Designing a nanobody against a radical SAM protein

Target, a radical SAM protein from a Euryarchaeota archaeon: MKVVILDGYVDEPSNFGVPPYISPYPRYVAGAVRDAGHEWEYVTIDRVRAGHPVAGDLLVLISGPIVPGKYLRSLPISEKEIVHHASAFTGPRVFGGPLARFRYYDDSLIQPFDWVALRDLDAAVYDHLMTGEWTHRDKTMEEWDRWALLGADVVRDRTRFLPDAAD

Starting nanobody, numbered sequentially along the chain: QVQLQESGGGSVQAGGSLRLSCVASGSIDNIINMDWYRQAPGKQRELVAGINDDGFTLYGDFVKGRFTISRDNAKNTVYLQMDSLKPEDTAVYYCAAIVPEIGKKGEIYWGHGTQVTVSS

Backbone model:
């Protein structure tokens, strides 16, 4: 199974003394996917906007930050884009990230998803890949260590795509 | 399965203060987020403030630093301290809770509301 990880965070380079933002979600999701014996493709919303396809057997969509920030080149994934890409995807779809944990959006946002990760997104993805069921749980200490290691490749891909010194 | 009970509403003069409380009971071990919403007559319900289980807070733009949300996990209670109240803050204030449930994407539970009236 191929899991496409759509990262709703921006690929903002380090400019004007602001350090680059690196979302923690993709590393742990990628690690959980590898631990379950599956493959992943990591894609940012900026690459998708430039024409990269959102293709795989399972969609993991990570919302952008809910903390206000100044963005120079692009915005985090919008609610319209979330609905659009989830609705266009064929296969299971899970919504996660900061916006998933604050329930102040319109219910239409999550309608196209099979699951919303109200606890750890990586753990929900792992449980689904291993059992076919979706869960709300936190990862264990052992899972935290293992998935951080197994997902390290996503940090290297991030650095290659966004070549800065934050790795 | 989760019940929410608001208290602390009432009438106050403009510039005054009120503290709202919302106590959660029932199957409460898994409450992720507790929020305050308000609805004035003829208006849509709007987010006032929210606080998640990690203590991260979010406020509606109209709050402008006048309100403070806080959470006491030991008491399963969320508070809204409302200072510098204005007549336009007059509304029914609702507590809401997000609960992860087995087999569901996430349920939102609403309290019954408490009236806040600010007179000029």
């Amino acid at each position: 199974m191929k899991v496409v990880i759509l990262d709703g965070y921006v690929d903002e380079p380090s400019n004007f003394g602001v350090p680059p933002y690196i979302s923690p979600y993709p590393r742990y999701v990628a690690g959980a996917v590898r631990d379950a014996g599956h493959e992943w493709e990591y894609v940012t919303i900026d690459r998708v906007r430039a024409g990269h396809p959102v293709a795989g057997d399972l969609l993991v969509l990570i919302s952008g930050p809910i903390v206000p920030g100044k963005y120079l080149r692009s915005l985090p994934i919008s609610e319209k884009e979330i609905v659009h890409h989830a609705s266009a995807f064929t296969g299971p779809r899970v919504f996660g990230g900061p916006l998933a944990r604050f329930r102040y959006y319109d219910d239409s946002l999550i309608q196209p998803f099979d699951w919303v990760a109200l606890r750890d997104l990586d753990a929900a993805v792992y449980d689904h890949l291993m059992t076919g069921e979706w869960t709300h749980r936190d990862k264990t200490m052992e899972e935290w260590d293992r998935w951080a290691l197994l997902g390290a490749d996503v940090v290297r891909d991030r650095t290659r795509f966004l070549p800065d010194a934050a790795d | 399965q989760v019940q929410l009970q608001e208290s602390g509403g009432g009438s106050v003069q403009a510039g005054g203060s009120l503290r709202l409380s919302c106590v959660a009971s029932g199957s409460i071990d898994n409450i992720i987020n507790m929020d305050w919403y308000r609805q004035a007559p003829g208006k849509q319900r709007e987010l006032v403030a929210g606080i998640n289980d990690d203590g991260f807070t979010l406020y509606g733009d109209f709050v402008k630093g006048r309100f403070t949300i806080s959470r006491d996990n030991a008491k399963n209670t969320v508070y809204l301290q409302m200072d510098s109240l204005k007549p336009e803050d007059t509304a029914v204030y609702y507590c809401a809770a997000i609960v992860p449930e087995i087999g569901k994407k996430g349920e939102i539970y609403w309290g019954h509301g408490t009236q806040v009236t600010v007179s000029s």

All structures and binding effects here are computational predictions, and none has been measured.

Problem 1. With the starting nanobody as the reference, what does N33T/I98L do in its CDR1 and CDR3 loops? Solution. It is predicted to strengthen binding and becomes the reference. T33 packs against target F102, as asparagine did, while L98 keeps target L118 but gives up target R103. Threonine's methyl group or leucine's shape may suit these nonpolar neighbors, though neither edit is tested alone.

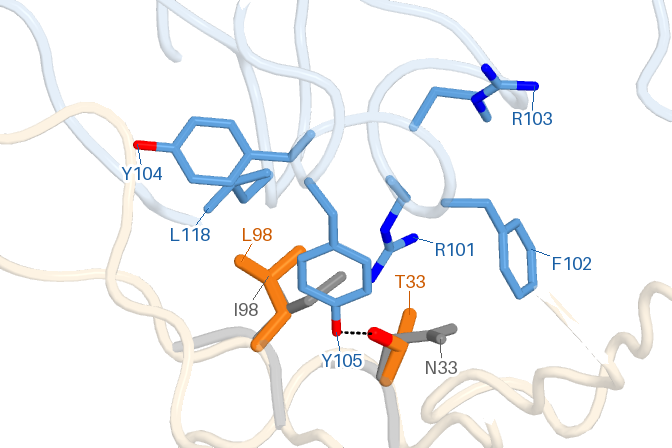
I98L/N33T near target R101, F102, R103 and L118, with old side chains gray, new ones orange and target residues blue. Throughout, dashed lines are the polar contacts of just the one model drawn; only those that persist from model to model count as bonds in the text.

Problem 2. How does D35Y/D54Q/L98D, spanning all three CDRs, compare? Solution. It ranks far lower, with no reliable binding arrangement. The edits remove D54's salt bridge to target R101, put a charge where L98 met target L118, and enlarge a residue that only grazed target F102. Any of these could be costly.

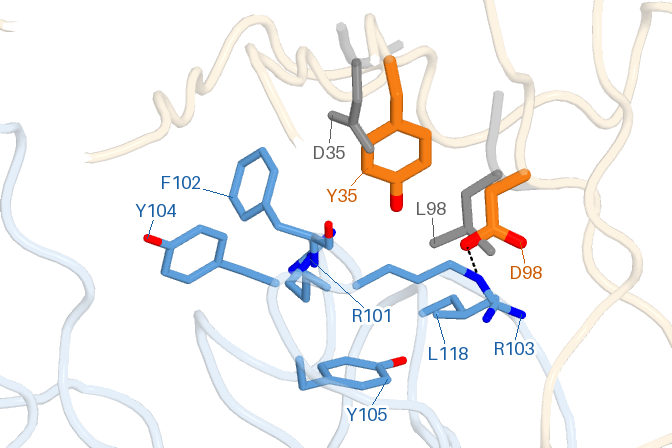
L98D/D35Y near target R101, F102, R103 and L118.

Problem 3. What follows from A96L/L98I in CDR3? Solution. The design is inferior by the score. Isoleucine retains target L118 and regains target R103, while position 96 has no lasting contact before or after. The contacts do not explain the decline.

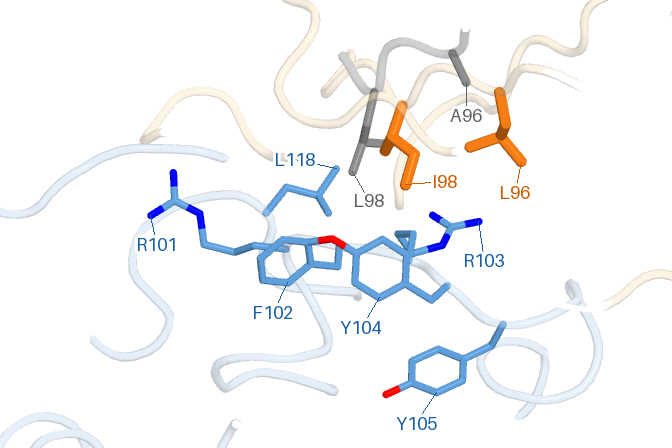
L98I/A96L near target R101, F102, R103 and L118.

Problem 4. How does I32V/P100G fare in CDR1 and CDR3? Solution. It is much less likely to bind, by the model, which cannot place it confidently. I32 lay against target R101, L118 and R119, and P100 against target L118 and H136. Both edits trim nonpolar surface, and glycine may also loosen CDR3.

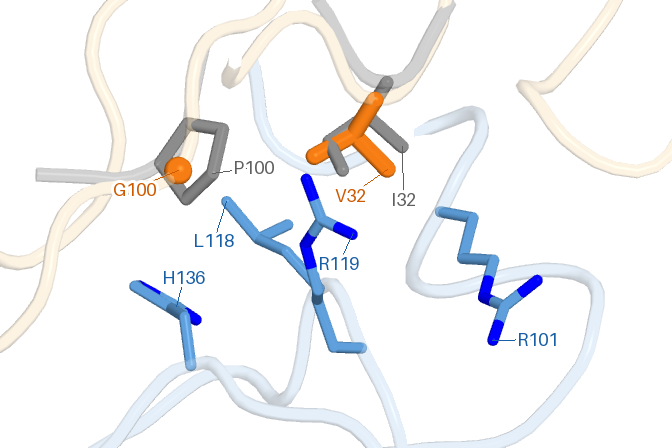
I32V/P100G near target R101, L118, R119 and H136.

Problem 5. What is the effect of D53Y/L58Y in CDR2? Solution. Binding is predicted to weaken greatly, and no dependable complex emerges. Tyrosine cannot replace D53's salt bridges to target R101 and R119. It may also fit poorly where L58 nestled against target I66 and F102.

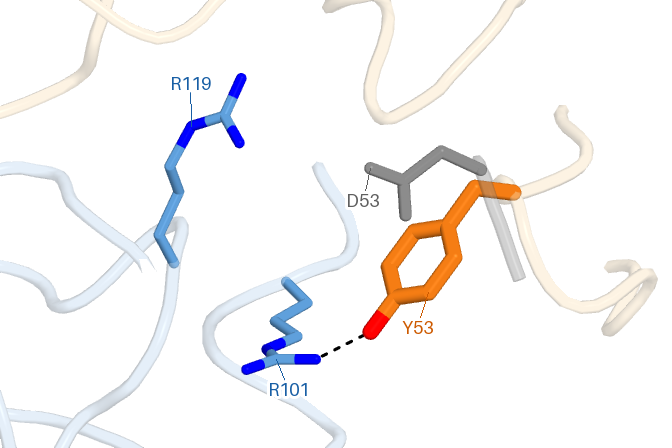
D53Y near target R101 and R119.

Problem 6. Where does L98P/G106N, in CDR3, rank? Solution. It ranks far lower, and its placement is uncertain. Proline removes the leucine that met target L118 and restricts the backbone. Asparagine adds bulk where G106 skimmed target L118 and H136, so either edit might distort the loop.

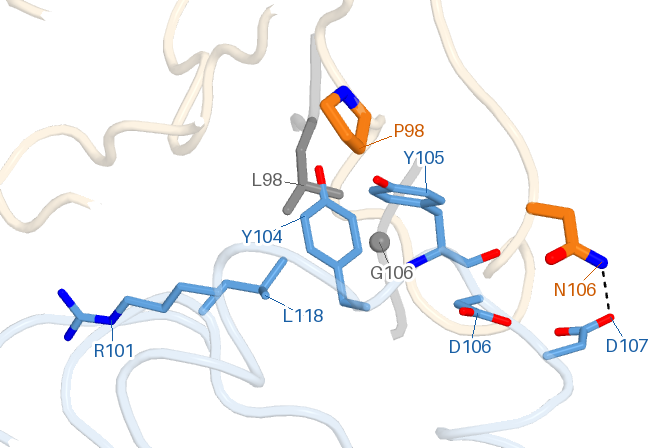
L98P/G106N near target R101, Y104, Y105 and L118.

Problem 7. What does I32S/D53S/L58F do in CDR1 and CDR2? Solution. The design is far inferior by the score and lacks a trustworthy pose. The serines remove a nonpolar side chain and a negative charge beside target R101 and R119, while a ring replaces the leucine at target I66 and F102. As in design 5, positions 53 and 58 change together, so their effects cannot be separated.

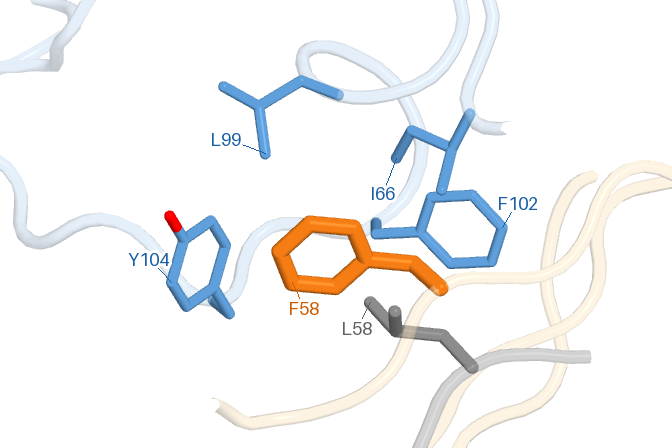
L58F near target I66, L99, F102 and Y104.

Problem 8. How does L98W/G106L in CDR3 compare? Solution. The model finds it much less likely to bind and gives no convincing arrangement. Both original residues lay by target L118, L98 closely and G106 loosely. Enlarging them together may overcrowd that patch.

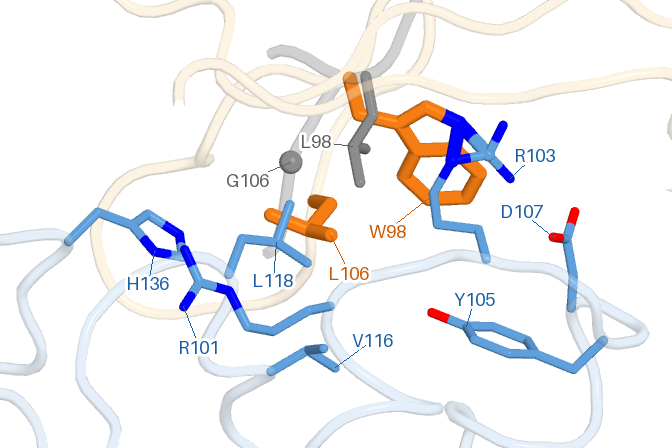
L98W/G106L near target R101, V116, L118 and H136.

Problem 9. And what of A97H/L98W in the same loop? Solution. This design also ranks far lower, without a reliable pose. A97 had no persistent target contact, whereas L98 rested on target L118. Tryptophan is shared with design 8, suggesting it is too bulky here, although histidine could disturb the loop too.

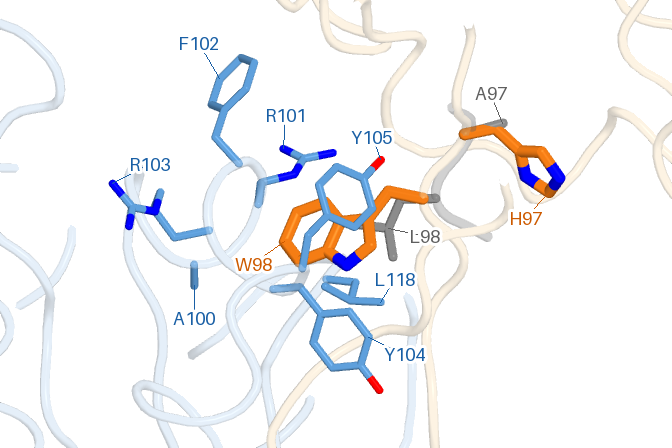
L98W/A97H, laid onto the earlier design's pose, near target R101, F102 and L118.

Problem 10. What happens with G50V/I51S in CDR2? Solution. It is predicted to weaken binding. V50 turns a glancing contact with target F102 into packing, but position 51 loses its light touch and binder T33 loses its packing on that ring. Binder K105 gains a backbone hydrogen bond to target H136. Valine may displace existing packing, or serine may support the nanobody's core less well.

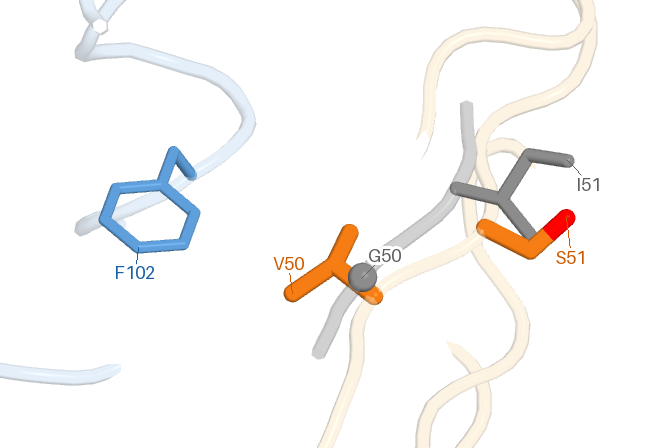
G50V/I51S near target F102.

Problem 11. How does G50F/A96G fare in CDR2 and CDR3? Solution. It ranks about level, so the reference stays. F50 packs against target F102, which glycine only brushed, and position 96 still makes no stable contact. Meanwhile, binder T33, D54 and L58 lose their contacts with target F102, R101 and I66, respectively. Gains and losses seem to cancel.

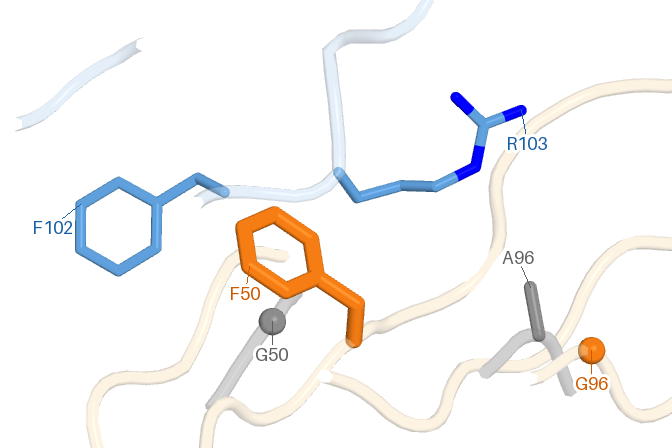
G50F/A96G near target F102 and R103.

Problem 12. What does N52S/F56M do in CDR2? Solution. It is superior by the score and becomes the reference. The smaller S52 preserves packing on target F102, and M56 now packs against this ring, which F56 scarcely reached in the previous reference. Flexible methionine may fit better, perhaps helped by the room serine leaves.

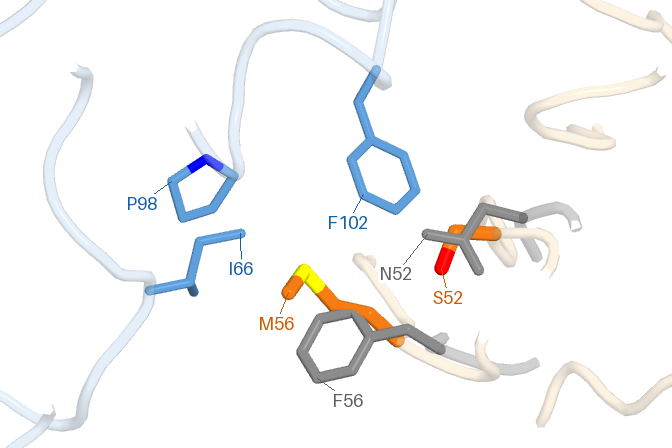
F56M/N52S near target I66, P98 and F102.

Problem 13. Where does I51V/K104R/K105G, in CDR2 and CDR3, rank? Solution. The score is essentially unchanged, and the reference stays. R104 takes over much of K105's role, reaching target I110, F113 and V116, and adds packing on target Q111 and a salt bridge to target D107. G105 inherits K104's backbone hydrogen bond to target H136, so the neighbors roughly swap jobs. V51 still only grazes target F102, while binder S52 loses its packing there and binder D53 its bridge to target R101.

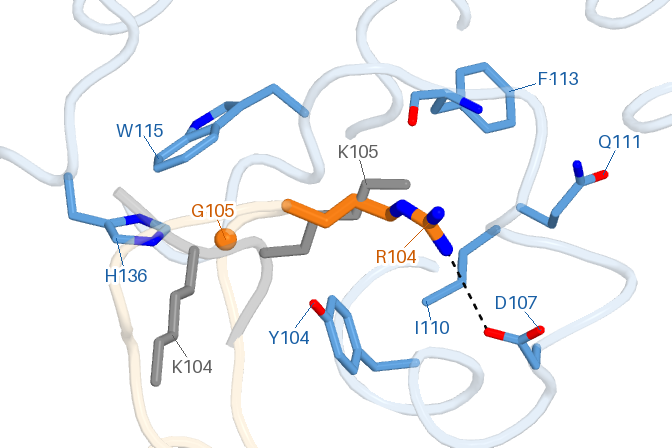
K105G/K104R near target D107, I110, Q111, F113 and H136.

Problem 14. How does I28T/I32V/E107T compare, in CDR1 and CDR3? Solution. It is more likely to bind, by the model, and becomes the reference. Binder positions 28 and 107 make no lasting contact either way, and V32 only brushes target R101, L118 and R119, where isoleucine packed. The contacts leave the gain unexplained. Since valine is tolerated here, P100G becomes the likelier cause of design 4's decline.

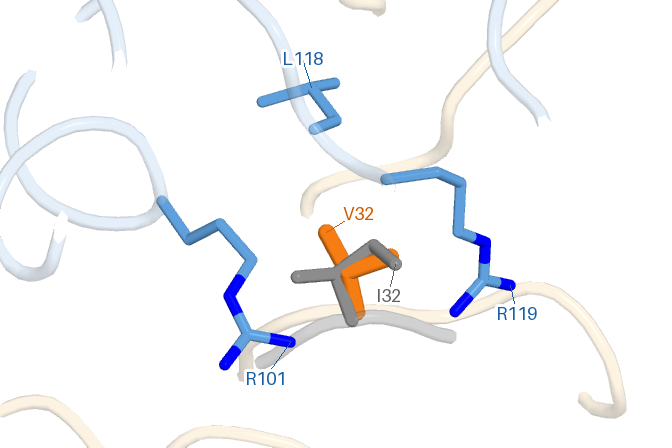
I32V near target R101, L118 and R119.

Problem 15. What follows from D35W/G103V in CDR1 and CDR3? Solution. Predicted binding weakens sharply. Where aspartate hardly touched target F102, W35 hydrogen-bonds to its backbone and packs against it and target R103. Position 103 trades a faint contact with target W115 for a backbone hydrogen bond to target H136, and framework L47 reaches target Y104. However, binder L98, K104 and K105 lose contacts with target R101, H136 and W115, respectively. The added bulk may shift CDR3 out of place.

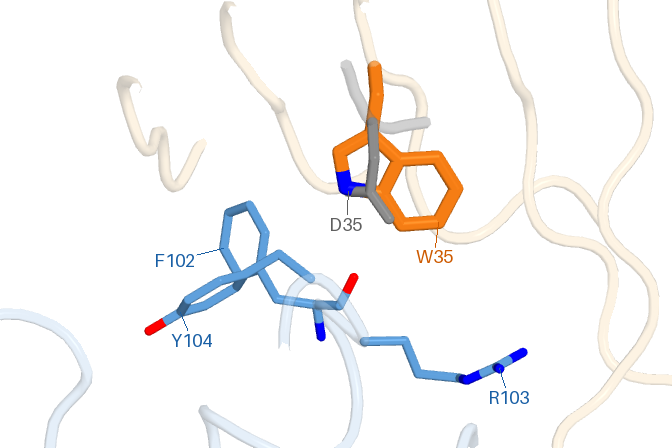
D35W near target F102, R103 and Y104.

Problem 16. What is the effect of G50S/I51L/G103L in CDR2 and CDR3? Solution. It is far inferior by the score, with no credible pose. G50 and I51 only skimmed target F102, and G103 target W115. Design 15 also replaces G103, hinting that the loop needs glycine's flexibility, though that edit is never isolated.

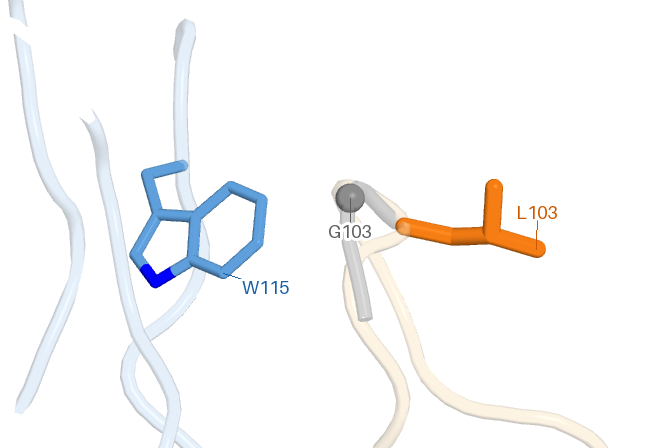
G103L near target W115.

Problem 17. How does T33V/L58M/V99A fare across the three CDRs? Solution. It ranks far lower. V33 packs on target R101 and F102 but lacks the hydroxyl for T33's hydrogen bond to the R101 backbone. M58 extends leucine's packing from target F102 to I66 and L99, while A99 loses valine's light touch on target L118. Binder K104 shifts its hydrogen bonding to the backbone of target I110 and F113, leaving target H136 to binder G103. Binder S52 and L98 lose packing on target F102 and R101, respectively. The lost hydroxyl or the rearranged CDR3 could account for the drop.

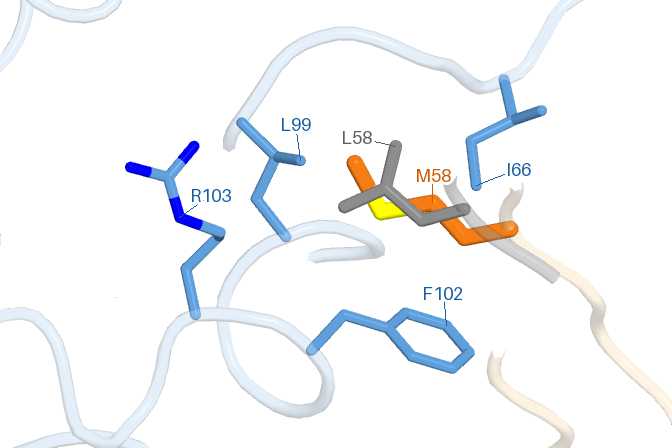
L58M near target I66, L99, F102 and R103.

The best design is design 14, carrying I28T/I32V/N33T/N52S/F56M/I98L/E107T. It ranks far higher than the start and has a confidently predicted interface.

Final sequence: QVQLQESGGGSVQAGGSLRLSCVASGSTDNIVTMDWYRQAPGKQRELVAGISDDGMTLYGDFVKGRFTISRDNAKNTVYLQMDSLKPEDTAVYYCAALVPEIGKKGTIYWGHGTQVTVSS

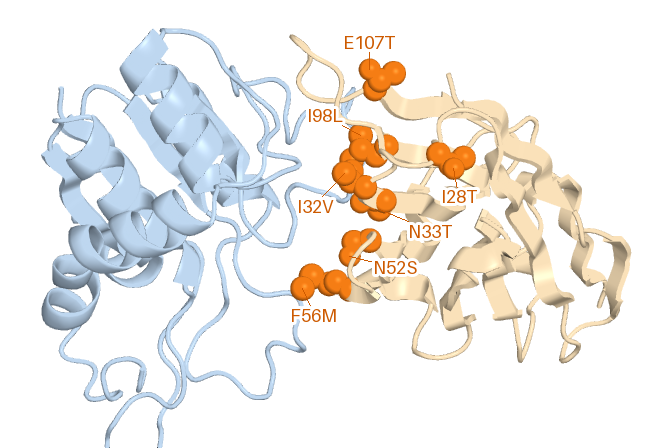
The final complex, with the target pale blue, the binder pale orange and side chains that differ from the start as orange spheres.

What does this target want from a binder? The predictions favor small or flexible side chains around target F102: binder T33, S52, M56 and L58, with M56 also reaching target I66 and P98. T33 adds a hydrogen bond to the backbone of target R101. They also favor negative charge at binder D53 and D54, which both pair with target R101, with D53 reaching R119 as well.

In CDR3, the predictions favor moderately sized nonpolar residues: L98 against target R101 and L118, P100 against target L118 and H136, and I108 against target Y104 and Y105. A long, basic side chain, K105 or alternatively R104, spans the target stretch from I110 to V116, while its neighbor's backbone hydrogen-bonds to target H136.

The predictions disfavor designs that remove the acids at binder positions 53 or 54, put aspartate, proline or tryptophan at 98, place aromatic rings at 35 or 58, or replace P100, G103 or G106. Because every design combines edits, these cautions about single positions remain inferences.